# Nanobody mutations at the interface with pyrroloquinoline quinone biosynthesis protein D

The target is pyrroloquinoline quinone biosynthesis protein D from Hyphomicrobiales.

Target sequence: MRPERITITPQCRPCLPRHVRLRFDDLRGTPIVLAPEKVLWPDEISAAILRLCDGTSSVAEIAAELARTYAAPVEEIETDILAFLQDWSDRLLINVNTDHRVSKARS

Starting nanobody, numbered sequentially along the chain: QVQLQESGGGLVQPGGSLRLSCAASGSISKNYMTGWYRQPPGKQREWVATILKFKSTLYADSVKGRFAISRDNAKNTVYLQMNDLKPEDTAVYYCNALKDIESSWGQGTQVTVSS

Structure prediction before any mutation:
């Protein structure tokens, strides 16, 4: 049994945990995600989502930015972003703030 | 990882159409991202289009309105319908799938748009 699962909602503010780093691999010219004991090669859209996971933007705000960037319907892209981030959160590759913490930072 | 095989490339005149296929060795219904990239001669590979798990489709500006990505989960296949083809669309086209956190690439299919 894994620790308590966090459900990703549009109000969550996702970020990469300290042990997960998004980098650009200059040799290959591609984004790369560095995690303990593994290297991940995200696609264009996954990298775009992860780049916006700064701990201060909500999922709803991330979806709106990507909808603007790609001229796509925000409701559809938000549904897909939620699913993507839920999977990464379940794998401990994404953190979110909890209801027990008060944050004064807003983007 | 799933294995991916592209097909449907070829030689076509400007203004013509092609449909590329990317057949997967396993189920693609749970893939979060499946997409097409292309590498023009002498240039770096560039993103073309992506279809997300719940049917969002996203396109590079250079292909919007001309290309359409789609998915057939029963056949485990992703398609790229390319219409109104231009010489600058000449490239090797690659399929990519992200299942969970694992990314897979096909070997590519050549598209040549020439008079």
């Amino acid at each position: 049994m894994r620790p308590e699962r966090i459900t990703i909602t549009p109000q969550c503010r996702p970020c990469l945990p300290r042990h997960v780093r998004l980098r650009f691999d200059d040799l290959r010219g591609t984004p790369i995600v560095l995690a303990p004991e593994k290297v991940l090669w995200p696609d264009e859209i996954s990298a775009a989502i992860l780049r916006l996971c700064d701990g201060t933007s909500s999922v709803a705000e991330i979806a709106a930015e990507l909808a603007r960037t790609y001229a796509a319907p925000v409701e559809e892209i938000e549904t897909d972003i939620l699913a993507f981030l839920q999977d990464w959160s379940d794998r401990l590759l994404i953190n979110v703030n909890t209801d027990h913490r008060v944050s004064k930072a807003r983007s | 990882q799933v294995q991916l095989q592209e097909s449907g490339g070829g030689l076509v005149q400007p203004g013509g159409s092609l449909r590329l296929s990317c057949a997967a060795s396993g189920s693609i219904s749970k893939n979060y991202m499946t997409g097409w990239y292309r590498q023009p001669p002498g240039k770096q590979r560039e993103w073309v289009a992506t279809i997300l798990k719940f049917k969002s489709t996203l396109y590079a500006d250079s292909v919007k309105g001309r290309f359409a990505i789609s998915r057939d989960n029963a056949k485990n296949t992703v398609y790229l319908q390319m219409n109104d083809l231009k010489p600058e669309d000449t490239a090797v086209y690659y399929c990519n799938a992200l299942k969970d956190i694992e990314s897979s690439w096909g070997q590519g299919t050549q598209v040549t748009v020439s008079s």

All structures and mutation effects described here come from computational prediction, not from measurement.

## CDR2 and the target's helices

Carrying Phe54→Lys in CDR2, the nanobody forms a predicted complex that appears less stable than that of the starting design. Phe54 rests against the target's Thr79, Asp80 and Ala83, with its backbone hydrogen-bonded to Asp80. Lysine keeps none of this and only grazes the target's Glu76, while the binder's Met33 loses contact with Asp43. Losing the loop's hold on this helix probably accounts for the decline in this model.

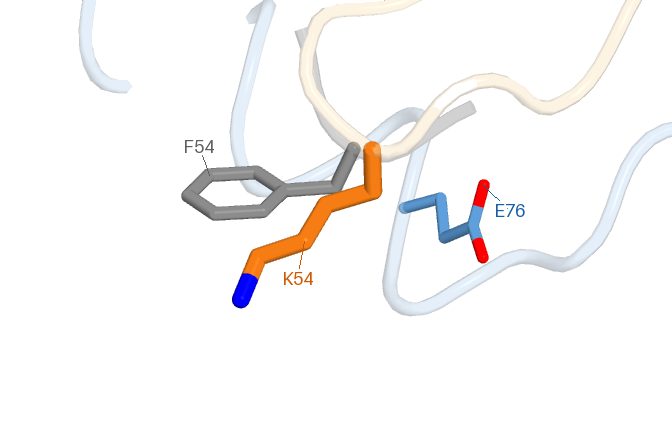
Phe54→Lys near the target's Glu76, with the old binder overlaid on the new pose, the old side chain gray, the new one orange and target residues blue. Each close-up shows one of several predicted models, with close polar atoms joined by dashes; the text goes by what most predictions agree on, which may be fewer bonds.

The predicted outcome of Leu52→Met, also in CDR2, is a gain in binding. Leucine lies against the target's Asp80, and methionine keeps that contact while also reaching Ile45. Its longer, unbranched side chain seems well suited to spanning the two helices that carry these residues. This variant becomes the best design so far.

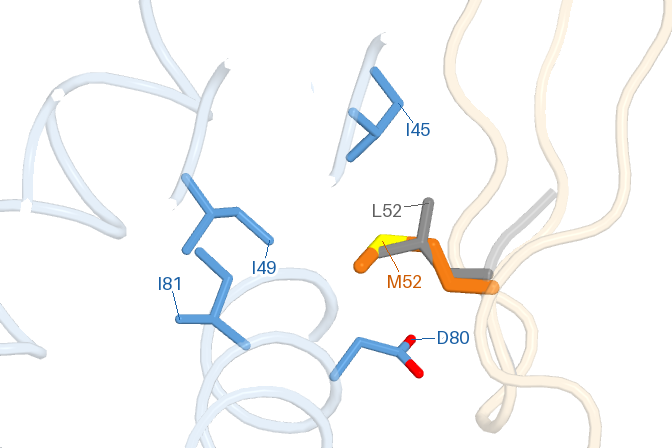
Leu52→Met with the target's Ile45, Ile49, Asp80 and Ile81.

If Ser56→Lys is made in CDR2, the binder is expected to bind far worse. Ser56 hydrogen-bonds to the target's Asp80 through both side chain and backbone, and also to the backbone of Glu76. The lysine variant cannot be placed reliably on the target. A positive charge looks attractive beside these acidic residues, but it probably cannot replace a small hydroxyl that fits close against the helix.

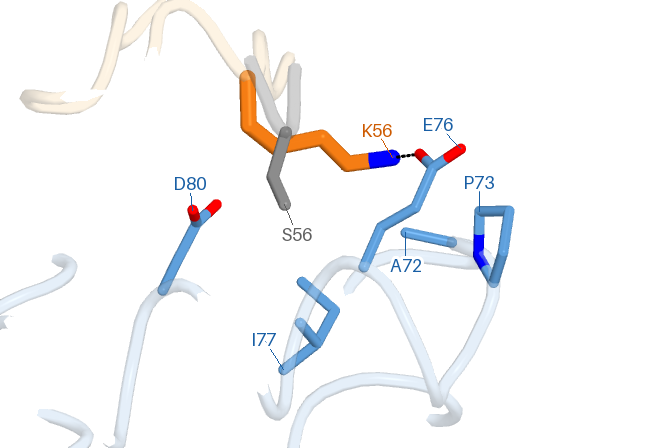
Ser56→Lys with the target's Glu76, Ile77 and Asp80.

With Phe54→Lys, now added to the Met52 design, the modelled complex appears about as stable as the best design so far. This time lysine lies along the target's Thr79, Asp80 and Ala83 and preserves the backbone bond to Asp80, its methylene groups apparently standing in for the ring. The mutation's effect may therefore depend on how the loop sits. Phe54 stays.

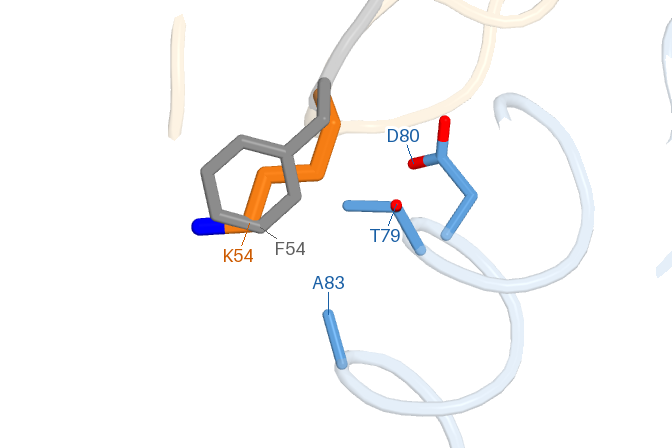
Phe54→Lys with the target's Thr79, Asp80 and Ala83.

The computed outcome of Ser56→Trp together with Tyr59→Phe, both in CDR2, is a large loss of binding. Tryptophan reaches the target's Ile45, Leu66, Tyr70, Ile77 and Ile81, but of serine's hydrogen bonds it keeps only the one from its backbone to Asp80. The binder's Lys55 gains contacts with Glu76 and Asp80, while its Met33 leaves Ile45 and its Leu58 leaves Ile77. Position 59 loses only a faint contact with the target's Tyr70. The bulky ring may be displacing its neighbors, although the two mutations are not separated.

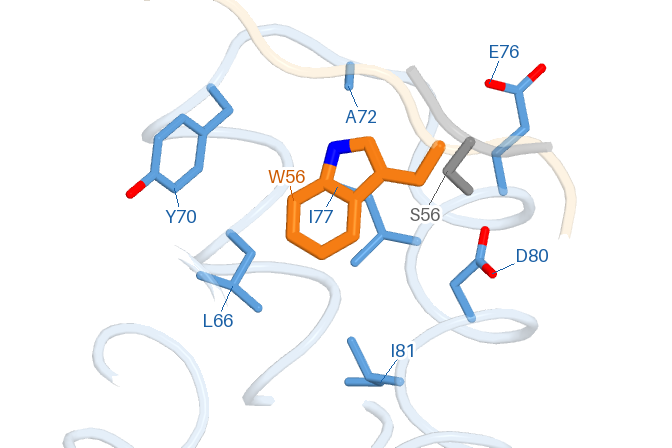
Ser56→Trp among the target's Leu66, Tyr70, Ile77, Asp80 and Ile81.

If Thr50→Trp is made in CDR2, the binder is predicted to bind much worse. Threonine sits against the target's Ile45, which is also contacted by the binder's Met33, Trp47, Met52 and Leu58. The variant has no dependable pose, and the likeliest explanation is that this crowded spot has no room for an indole ring.

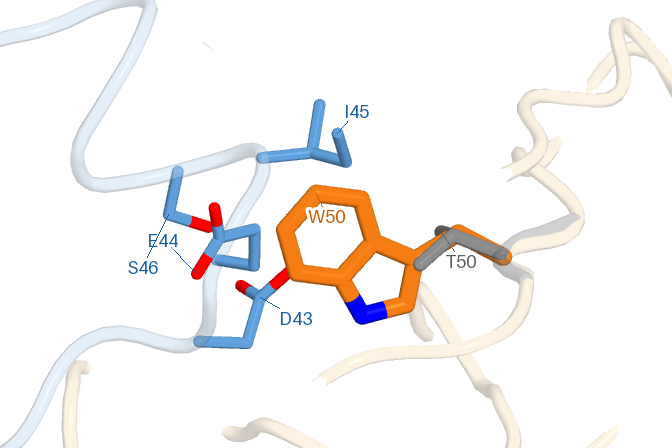
Thr50→Trp overlaid on the earlier design's pose, beside the target's Asp43, Glu44, Ile45 and Ser46.

Carrying Lys53→Thr in CDR2, the complex appears about as stable in prediction as the best design so far. Both residues bond to the target's Asp80 through the backbone, which may be why the side chain can change. The binder's Lys55 picks up contacts with Glu76 and Asp80, and its Ile101 loses Leu93. The mutation is not kept.

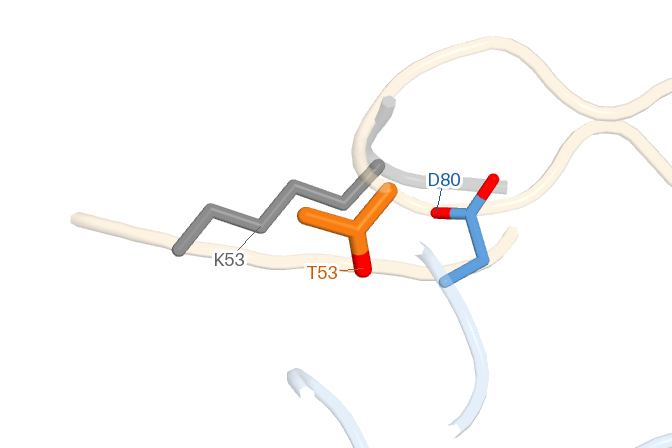
Lys53→Thr with the target's Asp80.

## The flanking loops and the surface around Tyr70

The predicted outcome of Ser103→Tyr in CDR3 is no real change in binding. Serine hydrogen-bonds to the backbone of the target's Trp41. Tyrosine instead bonds to the target's Ser46 and spreads across Leu40, Trp41, Pro42 and Trp88. The binder's Tyr37 and Leu98 gain packing, but its Ile101 loses Leu40 and its Lys64 loses a bond to the backbone of Tyr70. The gains and losses seem to cancel, and Ser103 stays.

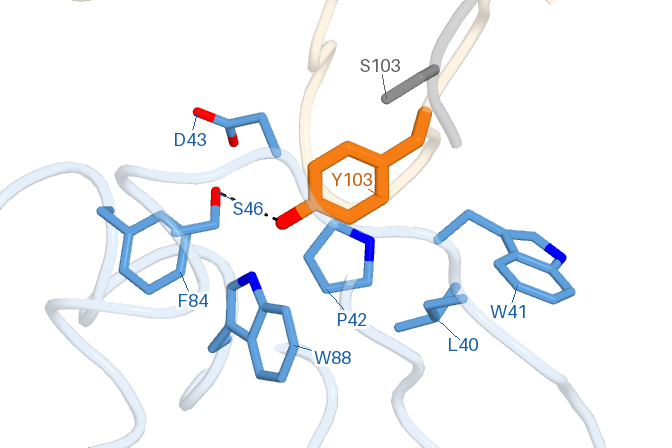
Ser103→Tyr with the target's Leu40, Trp41, Pro42, Ser46 and Trp88.

If Met33→Gly in CDR1 and Ser56→Asp in CDR2 are made together, the binder is expected to bind far worse, and its position on the target becomes uncertain. Glycine removes the side chain that covers the target's Asp43, Ile45 and Phe84. Aspartate puts a negative charge where serine bonds to the target's Asp80, close to Glu76. Either the lost packing or the charge repulsion could be responsible.

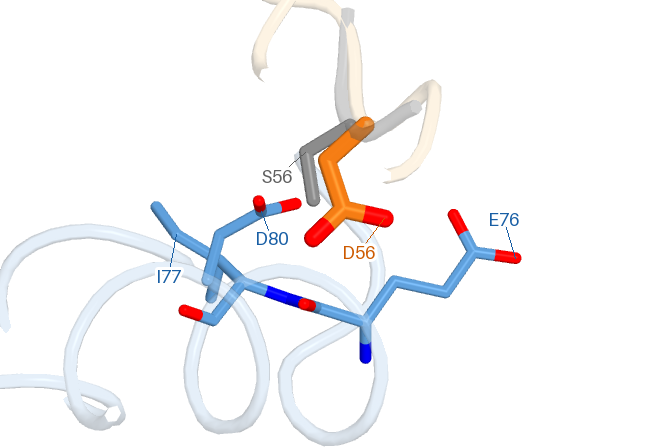
Ser56→Asp overlaid on the earlier design's pose, beside the target's Glu76, Ile77 and Asp80.

With Leu58→Phe in CDR2, the modelled complex appears as stable as the best design so far. Phenylalanine covers the same hydrophobic patch as leucine, formed by the target's Ile45, Tyr70 and Ile77, and the binder's Thr50 gains a hydrogen bond to Asp43. The patch seems to accept either nonpolar shape, and leucine is retained.

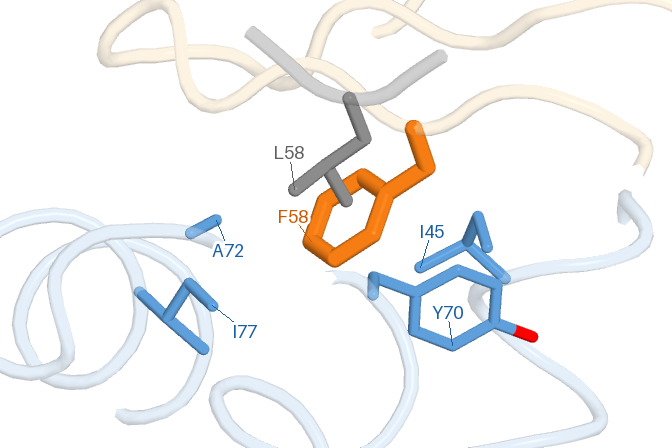
Leu58→Phe with the target's Ile45, Tyr70, Ala72 and Ile77.

The computed outcome of Leu58→Tyr is a loss of binding. The ring still meets the target's Ile45, Tyr70 and Ile77, but the binder's Met52 loses Ile45, and its Ser56 now touches Glu76 without bonding to that residue's backbone. New hydrogen bonds from the binder's Gln44 to the backbone of Asp26 and from its Thr50 to Asp43 do not compensate. Since phenylalanine is tolerated, the added hydroxyl probably suits this nonpolar patch poorly.

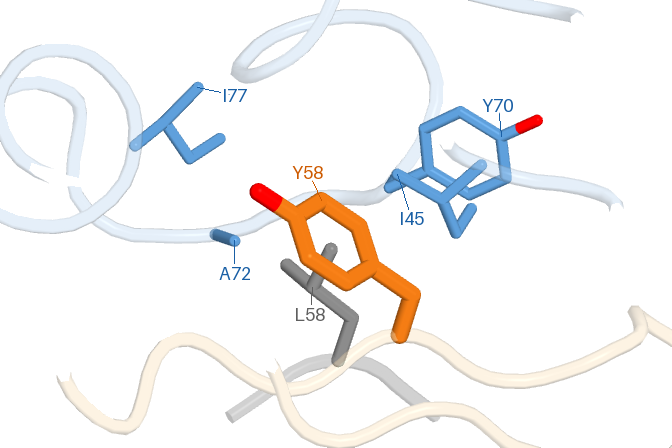
Leu58→Tyr with the target's Ile45, Tyr70, Ala72 and Ile77.

If Tyr32→His in CDR1 is combined with Ser56→Lys, the binder is predicted to bind worse. Histidine keeps tyrosine's packing against the target's Ala83, Phe84 and Asp87 and adds a hydrogen bond to Asp87. Lysine touches the target's Ala72 and forms a salt bridge with Glu76, but gives up serine's bonds to Asp80. The binder's Leu98 gains Phe84, while its Met52 loses Ile45 and its Leu58 loses Ile77. Lys56 is the likelier cause, given its poor result alone.

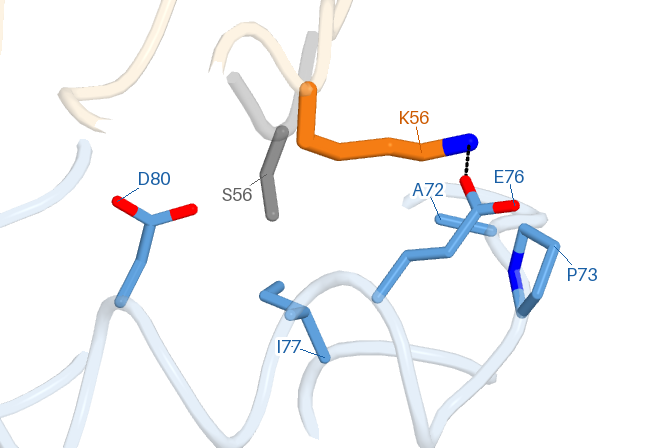
Ser56→Lys with the target's Ala72, Glu76, Ile77 and Asp80.

## CDR1, CDR3 and the hydrophobic patches

Carrying Tyr32→Glu in CDR1 and Ser103→Gln in CDR3, the predicted complex appears more stable than the best design so far. Glutamine extends serine's backbone bonding from the target's Trp41 to Pro42 and also lies against Asp43. Its longer reach and its amide plausibly suit the exposed backbone of this loop. Glutamate gives up tyrosine's packing on the target's Ala83, Phe84 and Asp87 and sits near the like charge of Asp87, while the binder's Ile101 loses Leu93. The contacts offer no reason for Glu32 to help, but neither mutation is tested alone. Both are carried forward in the new best design so far.

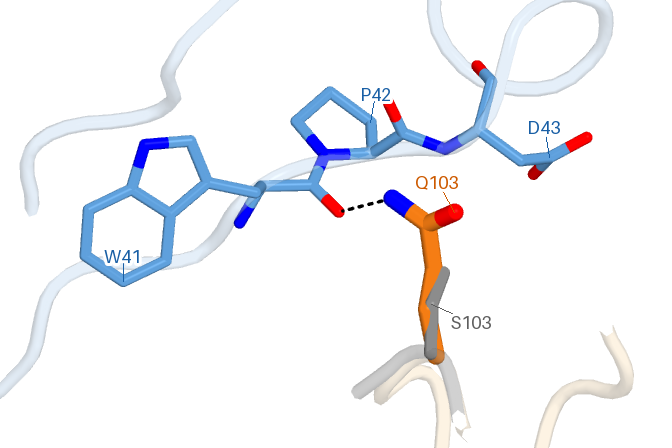
Ser103→Gln with the target's Trp41, Pro42 and Asp43.

The predicted outcome of Leu58→Asn in CDR2 with Ile101→Met in CDR3 is a large loss of binding, and no reliable arrangement of the complex emerges. Asparagine brings a polar amide to the patch of Ile45, Tyr70 and Ile77 on the target. Methionine replaces a branched side chain seated against the target's Leu40, Trp88 and Arg91. Asparagine is the more drastic chemical change, but the blame cannot be assigned to either one.

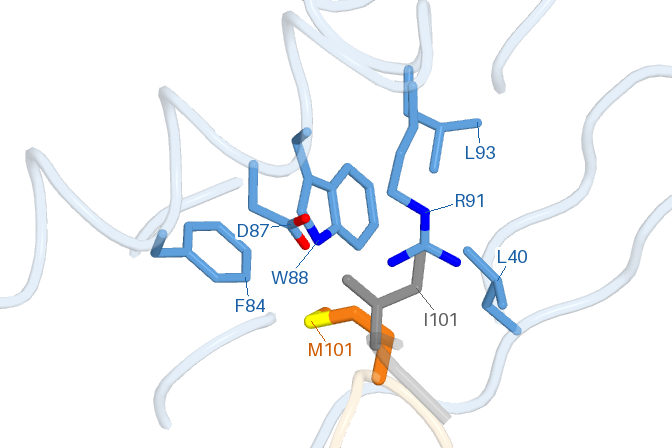
Ile101→Met with the target's Leu40, Trp88, Arg91 and Leu93.

If Phe54→Lys and Leu58→Phe are made together, the binder is expected to bind about equally well. Lys54 keeps the target's Thr79 and Asp80, including the backbone bond, but misses Ala83. Phe58 covers the same patch as leucine. The binder's Lys55 and Ser56 add contacts around Asp80, and its Lys64 loses the bond to Tyr70. The main contacts survive, consistent with the neutral result, and neither mutation is kept.

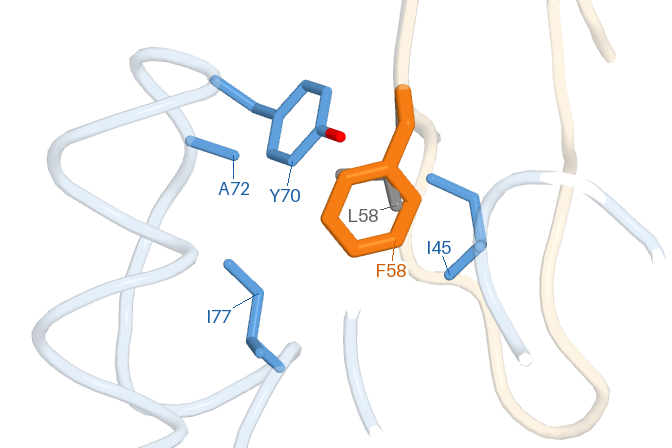
Leu58→Phe with the target's Ile45, Tyr70, Ala72 and Ile77.

With Lys53→Glu in CDR2 and Leu98→Lys in CDR3, the modelled complex appears much less stable than the best design so far. Glu53 keeps the backbone bond to the target's Asp80 but brings a negative charge toward an acidic surface. Leu98 rests on the target's Asp43, whereas lysine only brushes it and forms no salt bridge. The binder's Met33 gains Asp43, but its Gln103 loses that contact and its Lys64 loses the bond to Tyr70. Either mutation could contribute, and these modest shifts do not fully explain so large a drop.

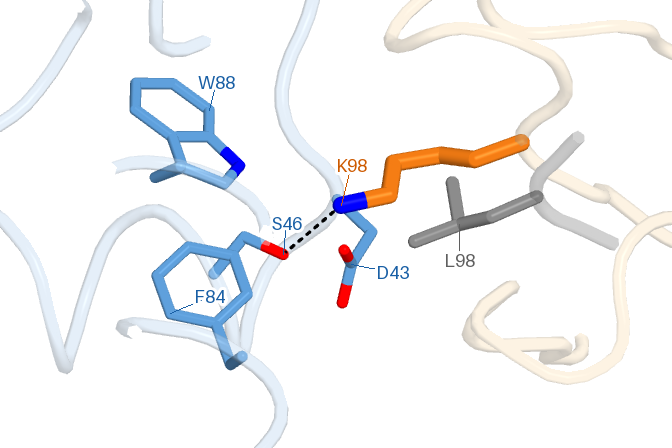
Leu98→Lys with the target's Asp43, Ser46, Phe84 and Trp88.

The computed outcome of Leu58→Phe alone, now alongside Glu32 and Gln103, is no real change in binding. The ring adds the target's Ala72 to leucine's contacts with Ile45, Tyr70 and Ile77. The binder's Met33 and Ser56 gain some packing, but its Met52 loses Ile45. The larger side chain seems to redistribute contacts without improving the fit, so Leu58 stays.

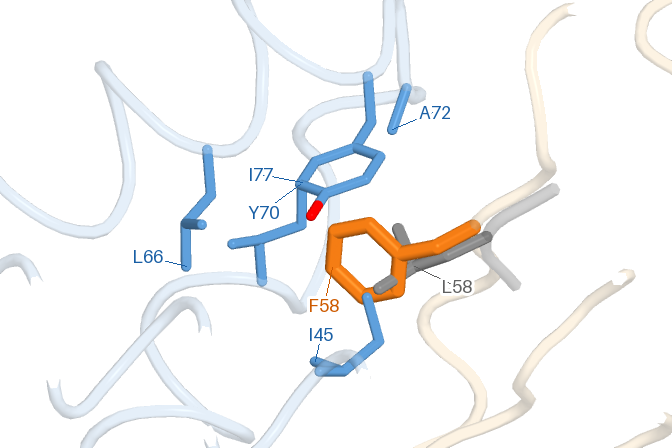
Leu58→Phe with the target's Ile45, Leu66, Tyr70, Ala72 and Ile77.

## What the predictions favor

The best design overall carries Tyr32→Glu, Leu52→Met and Ser103→Gln. It is predicted to bind better than the starting nanobody, with a confidently modelled interface.

Final sequence: QVQLQESGGGLVQPGGSLRLSCAASGSISKNEMTGWYRQPPGKQREWVATIMKFKSTLYADSVKGRFAISRDNAKNTVYLQMNDLKPEDTAVYYCNALKDIEQSWGQGTQVTVSS

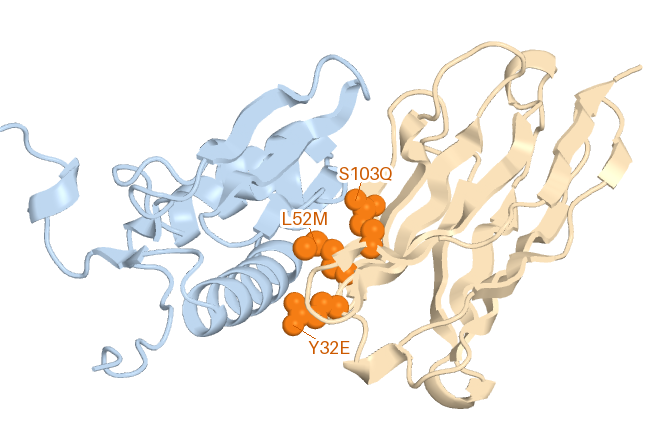
The final complex, with the target pale blue, the binder pale orange and the side chains that differ from the start shown as orange spheres.

The predictions favor a close nonpolar fit around the target's Ile45, Tyr70 and Ile77, supplied by the binder's Met33, Trp47, Thr50, Met52 and Leu58. Position 52 does better with methionine than leucine, position 50 should probably stay small, and position 58 takes leucine or phenylalanine.

The target's Asp80 appears to be the polar anchor, held by the backbone of binder residues 53, 54 and 56 and by the hydroxyl of Ser56. Every variant replacing that serine fares worse, though only lysine is tested alone. Position 53 tolerates threonine, and position 54 tolerates lysine in the models where the backbone bond survives.

In CDR3, the favored design sets Gln103 against the backbone of the target's Trp41 and Pro42, Leu98 against Asp43, and Ile101 against Leu40 and Trp88, with Asp100 forming a salt bridge to Arg91. The support for Gln103 applies only in combination with Glu32. Framework residues Tyr37 and Lys64 add bonds to the backbone of the target's Glu44 and Tyr70.

The predictions argue against bulk at binder positions 50 and 56, polar groups at 58 and, less certainly, new negative charge in CDR2. Extra contacts or a new salt bridge bring no predicted benefit here when they come at the cost of the hydrogen bonds around the target's Asp80.